# Antibody Fv design against a Streptomyces phosphopantetheine-binding protein

Target sequence: MNAIQDRVTTILTSKFGVKPEELQGDVVLADLRFDSLALLELALTFSEEFDIFVAHDELSIDHTVIDTVSLVEAKGVSA

Starting Fv, numbered sequentially along each chain: VH: QVQLVESGGGSVQPGRSLRLSCEASGFTFSESAMHWVRQPPGKGLEWVSSIFLKGKYKAYADSVKGRFTISRDNARNSLYLQMNSLRLEDTAFYYCAKGDLGDGFNIFGFAYWGQGTLVTVSS VL: QSVLTQPPSASGTPGQRVTISCSGSSSNIGLDGAYWYQQLPGTAPKLLIYRSTNRPSGVPDRFSGSRSGTSASLAISGLRSEDEADYYCAALDFSRFLAEVFGTGTKVTVL

All structures and binding effects here are computed, and none has been tested experimentally.

## Heavy CDR2 and CDR3

The first candidate combines heavy Y57→Q and heavy N106→S. Y57 lies against target L44, S47, E48 and F53 and hydrogen-bonds to the I52 backbone, while N106 only grazes target L37 and E41. Incorporating the pair is predicted to boost affinity greatly, and it becomes the reference. Q57 gives up target I52 and F53 but gains a backbone hydrogen bond to E48, and light L98 now reaches target L44. Smaller side chains may let the loops settle closer, though neither change can be credited alone.

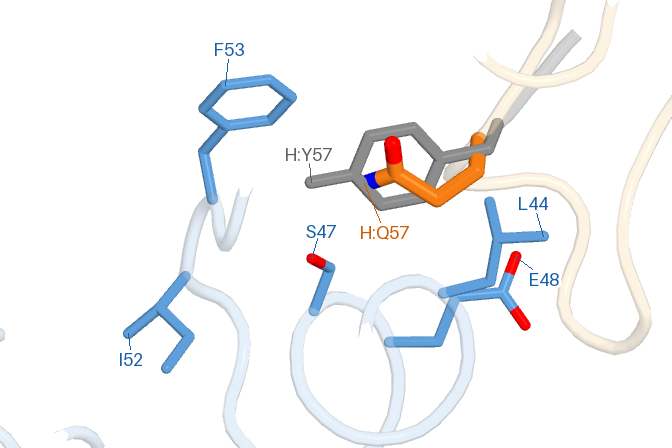
Heavy Y57→Q beside target L44, S47, E48, I52 and F53, with the old side chain gray, the new one orange and target residues blue. Dashes in these pictures mark polar contacts in a single prediction; a bond that most other predictions lack is treated as absent in the text.

Heavy F105→L replaces a ring resting on target F16. This neither helps nor hurts modeled binding, so the reference stays. L105 has no lasting contact, but heavy L101 picks up target K15 and E41 and heavy S106 meets target L37, which may compensate.

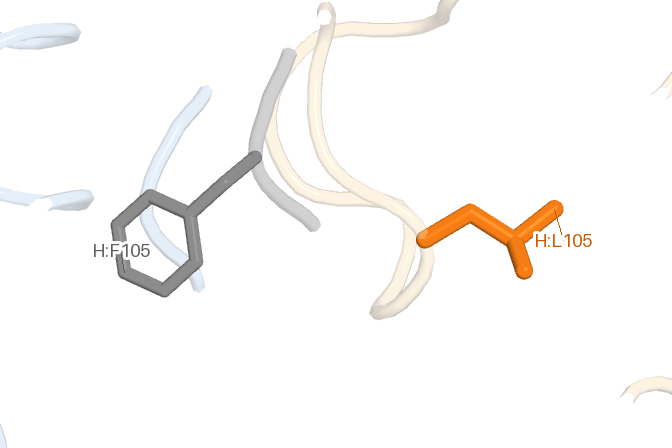
Heavy F105→L, with the old binder laid onto the new pose and no target residue close enough to draw.

## Around target D35 and L37

Light R51→T changes an arginine that forms a salt bridge with target D35 and leans on L37. This candidate is predicted to bind more loosely than the reference and is dropped. Threonine loses both contacts, presumably being too short and lacking the charge to pair with aspartate.

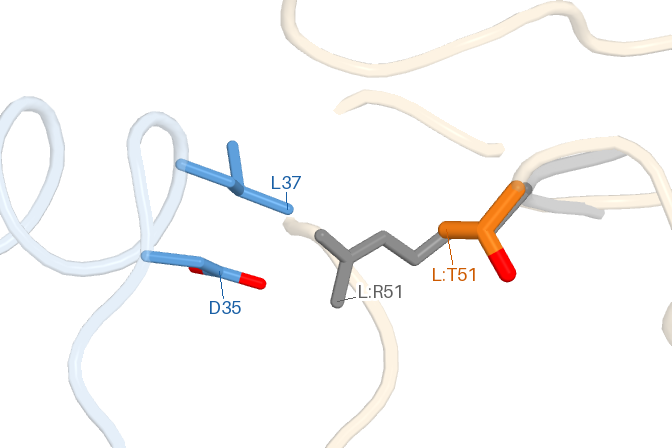
Light R51→T with target D35 and L37.

Next, light R51→S alters the same arginine, alongside heavy L53→F, whose backbone hydrogen-bonds to target E48. As a result, predicted affinity falls sharply. Heavy F53 keeps that bond and adds packing on target T45 and E48, but light S51 loses the salt bridge. That loss probably contributes again, and the ring may carry its own cost.

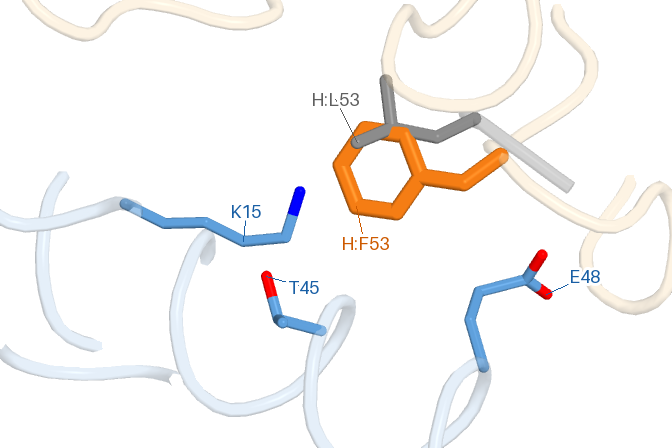
Heavy L53→F with target K15, T45 and E48.

Heavy F108→M replaces a ring that covers target L37 and L40. The bottom line is improved predicted binding, and M108 joins the reference. Methionine keeps only target L37, while heavy F105 gains L37 and light L92 gains L40. Heavy I107 loses its bond to target E41, and light D32 leaves target L37. A flexible side chain may help its neighbors fit around these leucines.

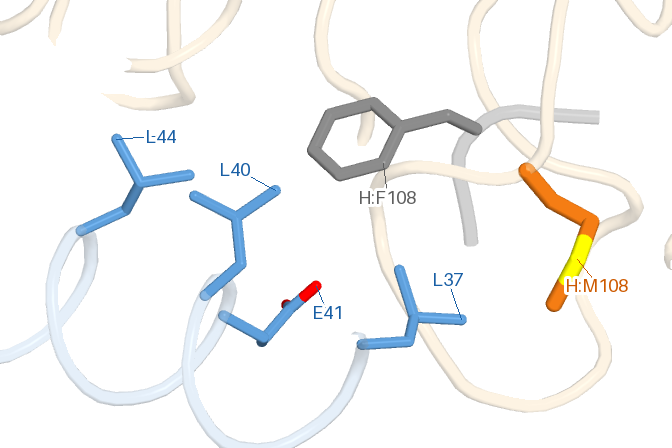
Heavy F108→M with target L37, L40, E41 and L44.

## The helical face and its edges

Heavy G55→R is paired with heavy F105→D. G55 makes a backbone hydrogen bond to target E48, and F105 now spans target F16, L37, A38 and E41. Modeled binding of this mutant is greatly diminished, with no reliable placement on the target. Aspartate would put negative charge beside hydrophobic residues and target E41, and arginine may strain a turn that suits glycine.

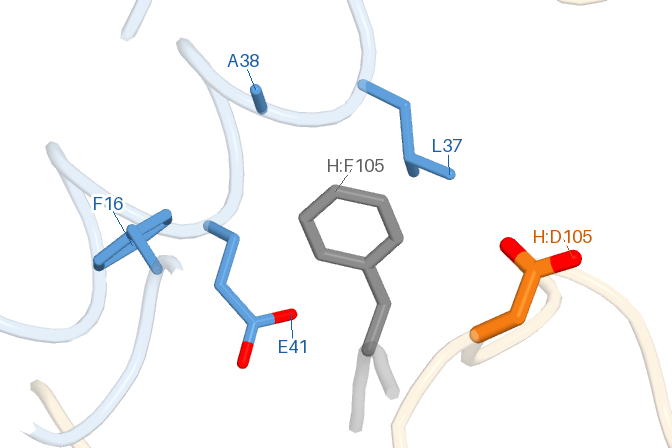
Heavy F105→D laid onto the earlier design's pose, with target F16, L37, A38 and E41.

The next candidate carries heavy D100→G, at a position without persistent target contact, and light L98→F, which sits on target L44. Incorporating both is expected to raise affinity, and they enter the reference. F98 stays on target L44, while heavy I107 gains target L37 and L40 and recovers its backbone bond to E41. The larger ring may fill space better, or glycine may relax the loop and remove a charge unwelcome near an acidic target.

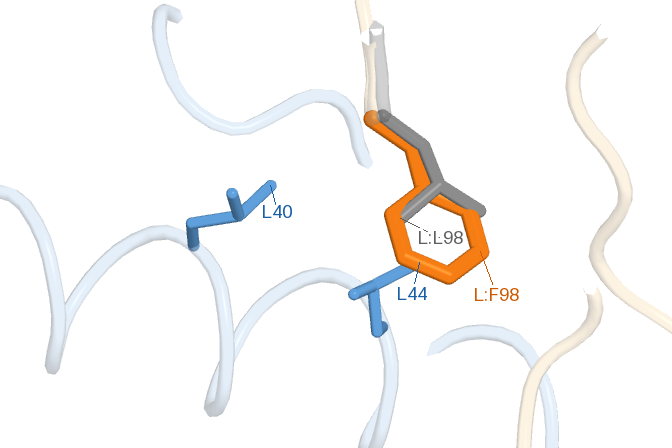
Light L98→F with target L40 and L44.

Heavy G55→F revisits the glycine bonded to target E48. With it comes light F94→L, whose ring contacts target S36, L40 and H56 and whose backbone bonds to H56. The pair badly hurts computed binding, and the complex cannot be modeled with confidence. Crowding at the glycine, loss of the ring or both could be responsible.

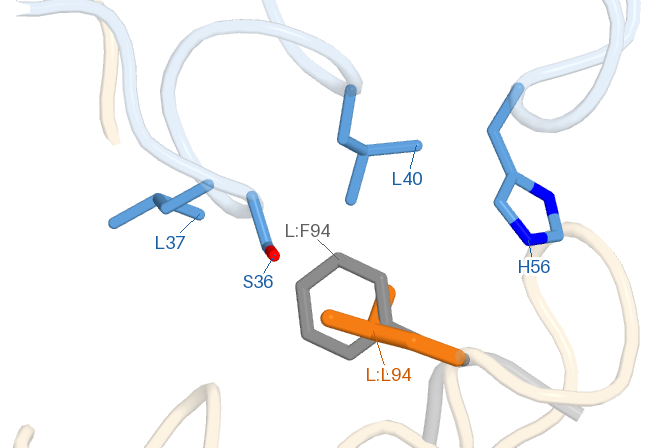
Light F94→L with target S36, L37, L40 and H56.

## Target E48 and H56

Heavy L53→P alters another residue whose backbone bonds to target E48. The candidate is expected to be a much looser binder than the reference. The bond disappears and P53 only brushes the glutamate. Proline has no backbone NH to donate, which plausibly explains the loss, and it may also distort the loop.

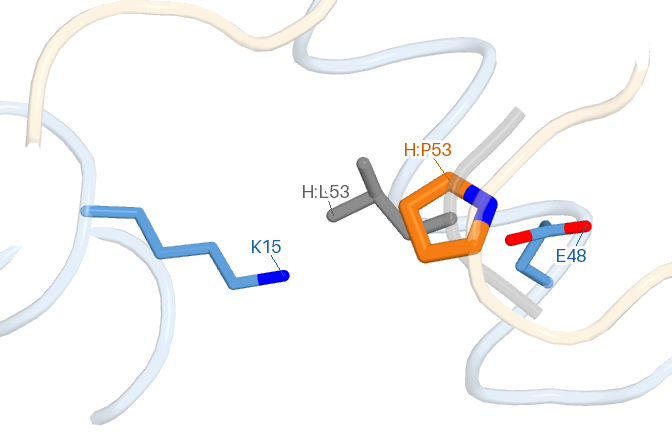
Heavy L53→P with target K15 and E48.

Heavy L53→W and heavy G55→Q change both of these backbone partners of target E48. Predicted affinity decreases steeply as a result. W53 trades its bond for packing on target K15, T45 and E48 and a hydrogen bond to E49, while Q55 keeps its own bond. Heavy K54 approaches the like-charged target R7, and heavy F52, Q57 and F105 each lose a contact. The added bulk may shift the whole loop.

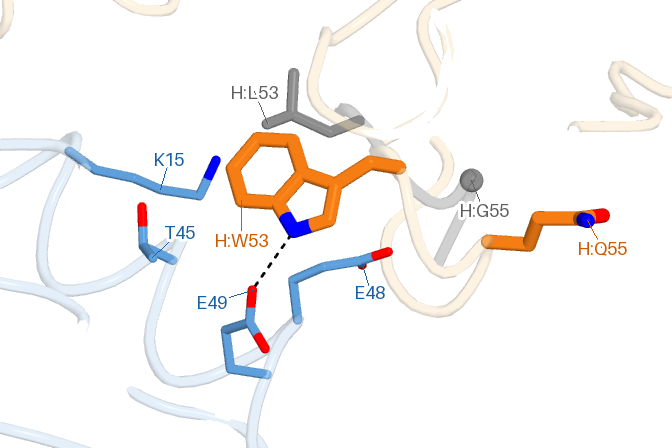
Heavy L53→W and G55→Q with target K15, T45, E48 and E49.

Light F94→I replaces the ring on target S36, L40 and H56, together with light R96→L, which just skims H56. The modeled verdict is poorer binding. I94 holds only target H56, L96 makes no stable contact, and light D32 and F97 lose target L37 and A55, respectively. Isoleucine probably cannot span the same surface as phenylalanine, though the arginine may matter too.

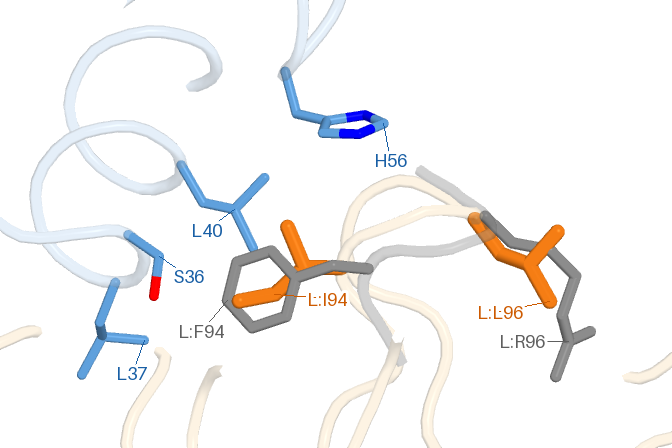
Light F94→I and R96→L with target S36, L37, L40 and H56.

Heavy K54→N changes a lysine that packs against target E48, bonds to it through the backbone and forms a salt bridge with E49. The mutant's predicted binding is strongly diminished. N54 still hydrogen-bonds to target E48, but the salt bridge is gone and heavy F52 and F105 lose some packing. Neutral hydrogen bonds seem a poor substitute for lysine here.

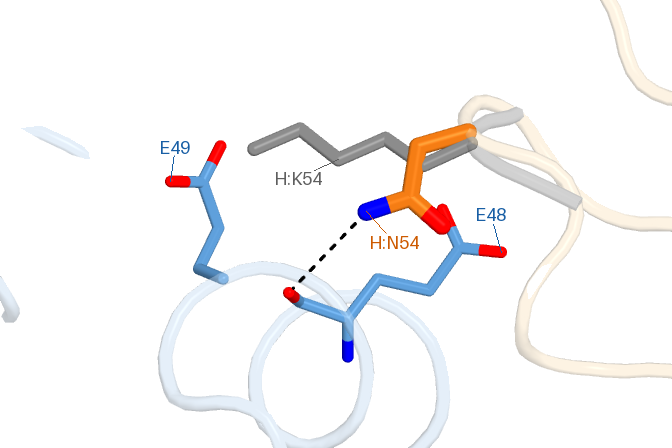
Heavy K54→N with target E48 and E49.

## The hydrophobic patch and acidic rim

Heavy F105→L returns, replacing the ring on target F16, L37, A38 and E41, now with light D32→P, which touches target L37. Incorporating them is predicted to reduce affinity greatly. Both new residues keep the old contacts, so those offer no explanation. Leucine was neutral in an earlier reference, which casts suspicion on the proline, but the surroundings have since changed.

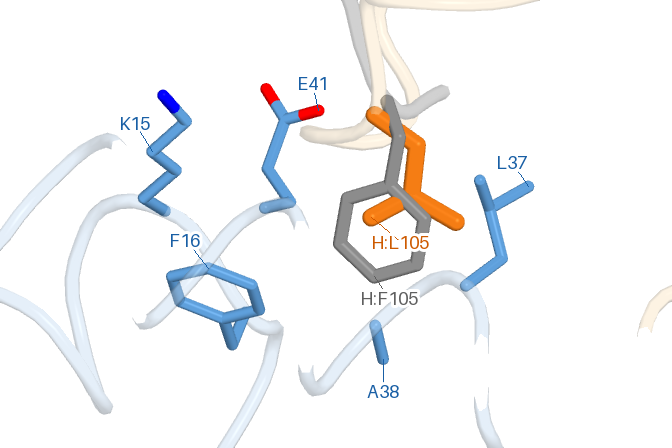
Heavy F105→L with target K15, F16, L37, A38 and E41.

Heavy K54→R and heavy K56→L change two lysines that flank target E48 and pair with target E49 and D51, respectively. The combination severely hurts modeled binding and yields no trustworthy pose. Leucine cannot form a salt bridge, and arginine, although positive, may fit differently from lysine.

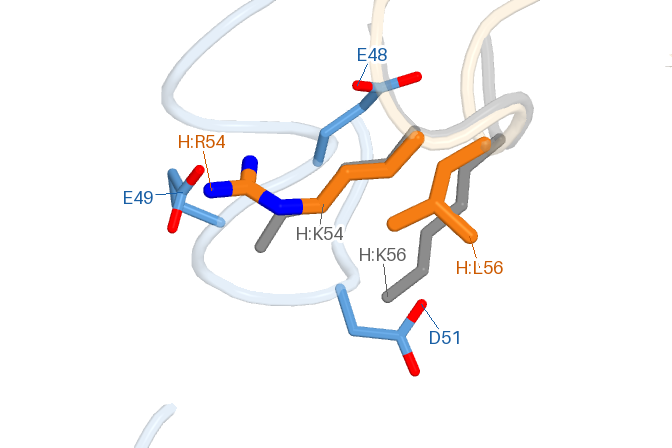
Heavy K54→R and K56→L laid onto the earlier design's pose, with target E48, E49 and D51.

Heavy K54→S alone replaces the partner of target E49. This candidate is predicted to bind far more loosely than the reference, and its position on the target is uncertain. Serine has neither the length to lie along target E48 nor the charge for E49, suggesting, as with asparagine, that this lysine helps anchor the loop.

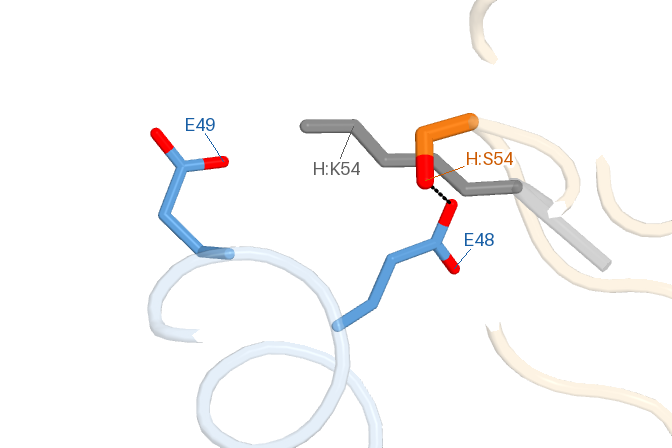
Heavy K54→S with target E48 and E49.

Heavy I107→L comes with light L92→S. I107 contacts target L37, L40, E41 and L44, with a backbone bond to E41, and L92 rests on target L40. As a result of the two changes, computed affinity drops markedly. L107 retains those contacts, but S92 leaves target L40, and heavy F52 and F105 lose packing. A small polar residue may leave a hydrophobic gap, though leucine's different branching could also contribute.

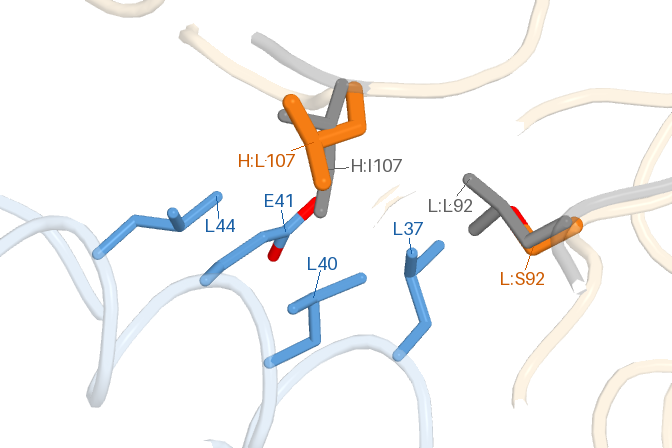
Heavy I107→L and light L92→S with target L37, L40, E41 and L44.

Heavy F52→L replaces a ring on target E41, L44 and E48, alongside light Y35→P, which lightly touches target L37. The bottom line is much poorer predicted binding. L52 no longer reaches target E41, P35 has no lasting contact, and heavy Q57 and F105 lose packing. The smaller side chain may loosen the interface, or proline may disturb the light chain's structure.

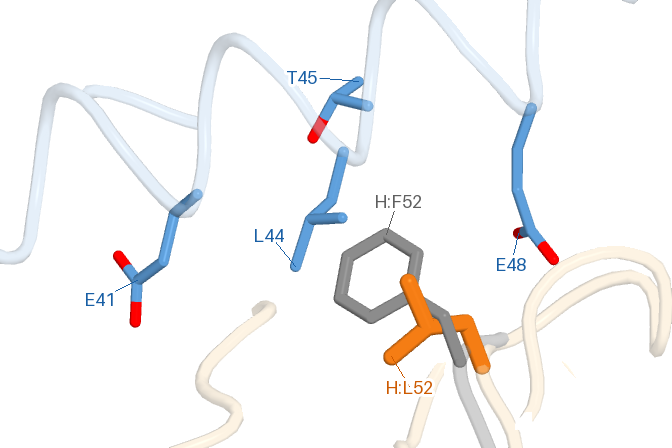
Heavy F52→L with target E41, L44, T45 and E48.

## What the target wants from a binder

The best design carries heavy Y57→Q, D100→G, N106→S and F108→M, plus light L98→F. It has a confidently modeled interface and is predicted to bind far better than the start.

Final Fv: VH: QVQLVESGGGSVQPGRSLRLSCEASGFTFSESAMHWVRQPPGKGLEWVSSIFLKGKQKAYADSVKGRFTISRDNARNSLYLQMNSLRLEDTAFYYCAKGGLGDGFSIMGFAYWGQGTLVTVSS VL: QSVLTQPPSASGTPGQRVTISCSGSSSNIGLDGAYWYQQLPGTAPKLLIYRSTNRPSGVPDRFSGSRSGTSASLAISGLRSEDEADYYCAALDFSRFFAEVFGTGTKVTVL

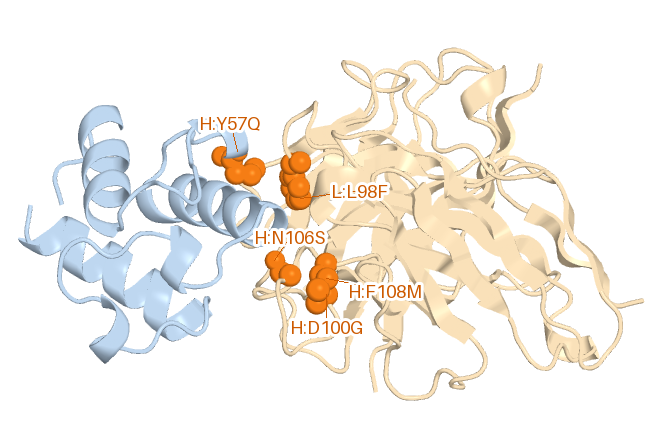
The final complex, with the target pale blue, the binder pale orange and side chains that differ from the start as orange spheres.

The predictions favor hydrophobic cover over target L37, L40 and L44, supplied by heavy F52, I107 and M108 and light L92, F94, F97 and F98. Heavy F105 extends that cover to target F16, and heavy S106 and I107 hydrogen-bond to target E41. Bigger is not always preferred, since methionine is predicted to outperform phenylalanine at heavy 108.

Around target E48, the models favor a heavy CDR2 loop that offers backbone hydrogen bonds from L53 through Q57, with glycine at 55. They also favor long, positive side chains at the acidic edges: heavy K54 for target E49, heavy K56 for target D51 and light R51 for target D35.

The predictions weigh most clearly against proline at heavy 53 and short, neutral residues at heavy 54 or light 51. Aromatic rings at heavy 53, replacing the glycine at heavy 55, negative charge at heavy 105, smaller residues at heavy 52 or light 92 and 94, and prolines in light CDR1 also look unfavorable, although each was tested only alongside another change.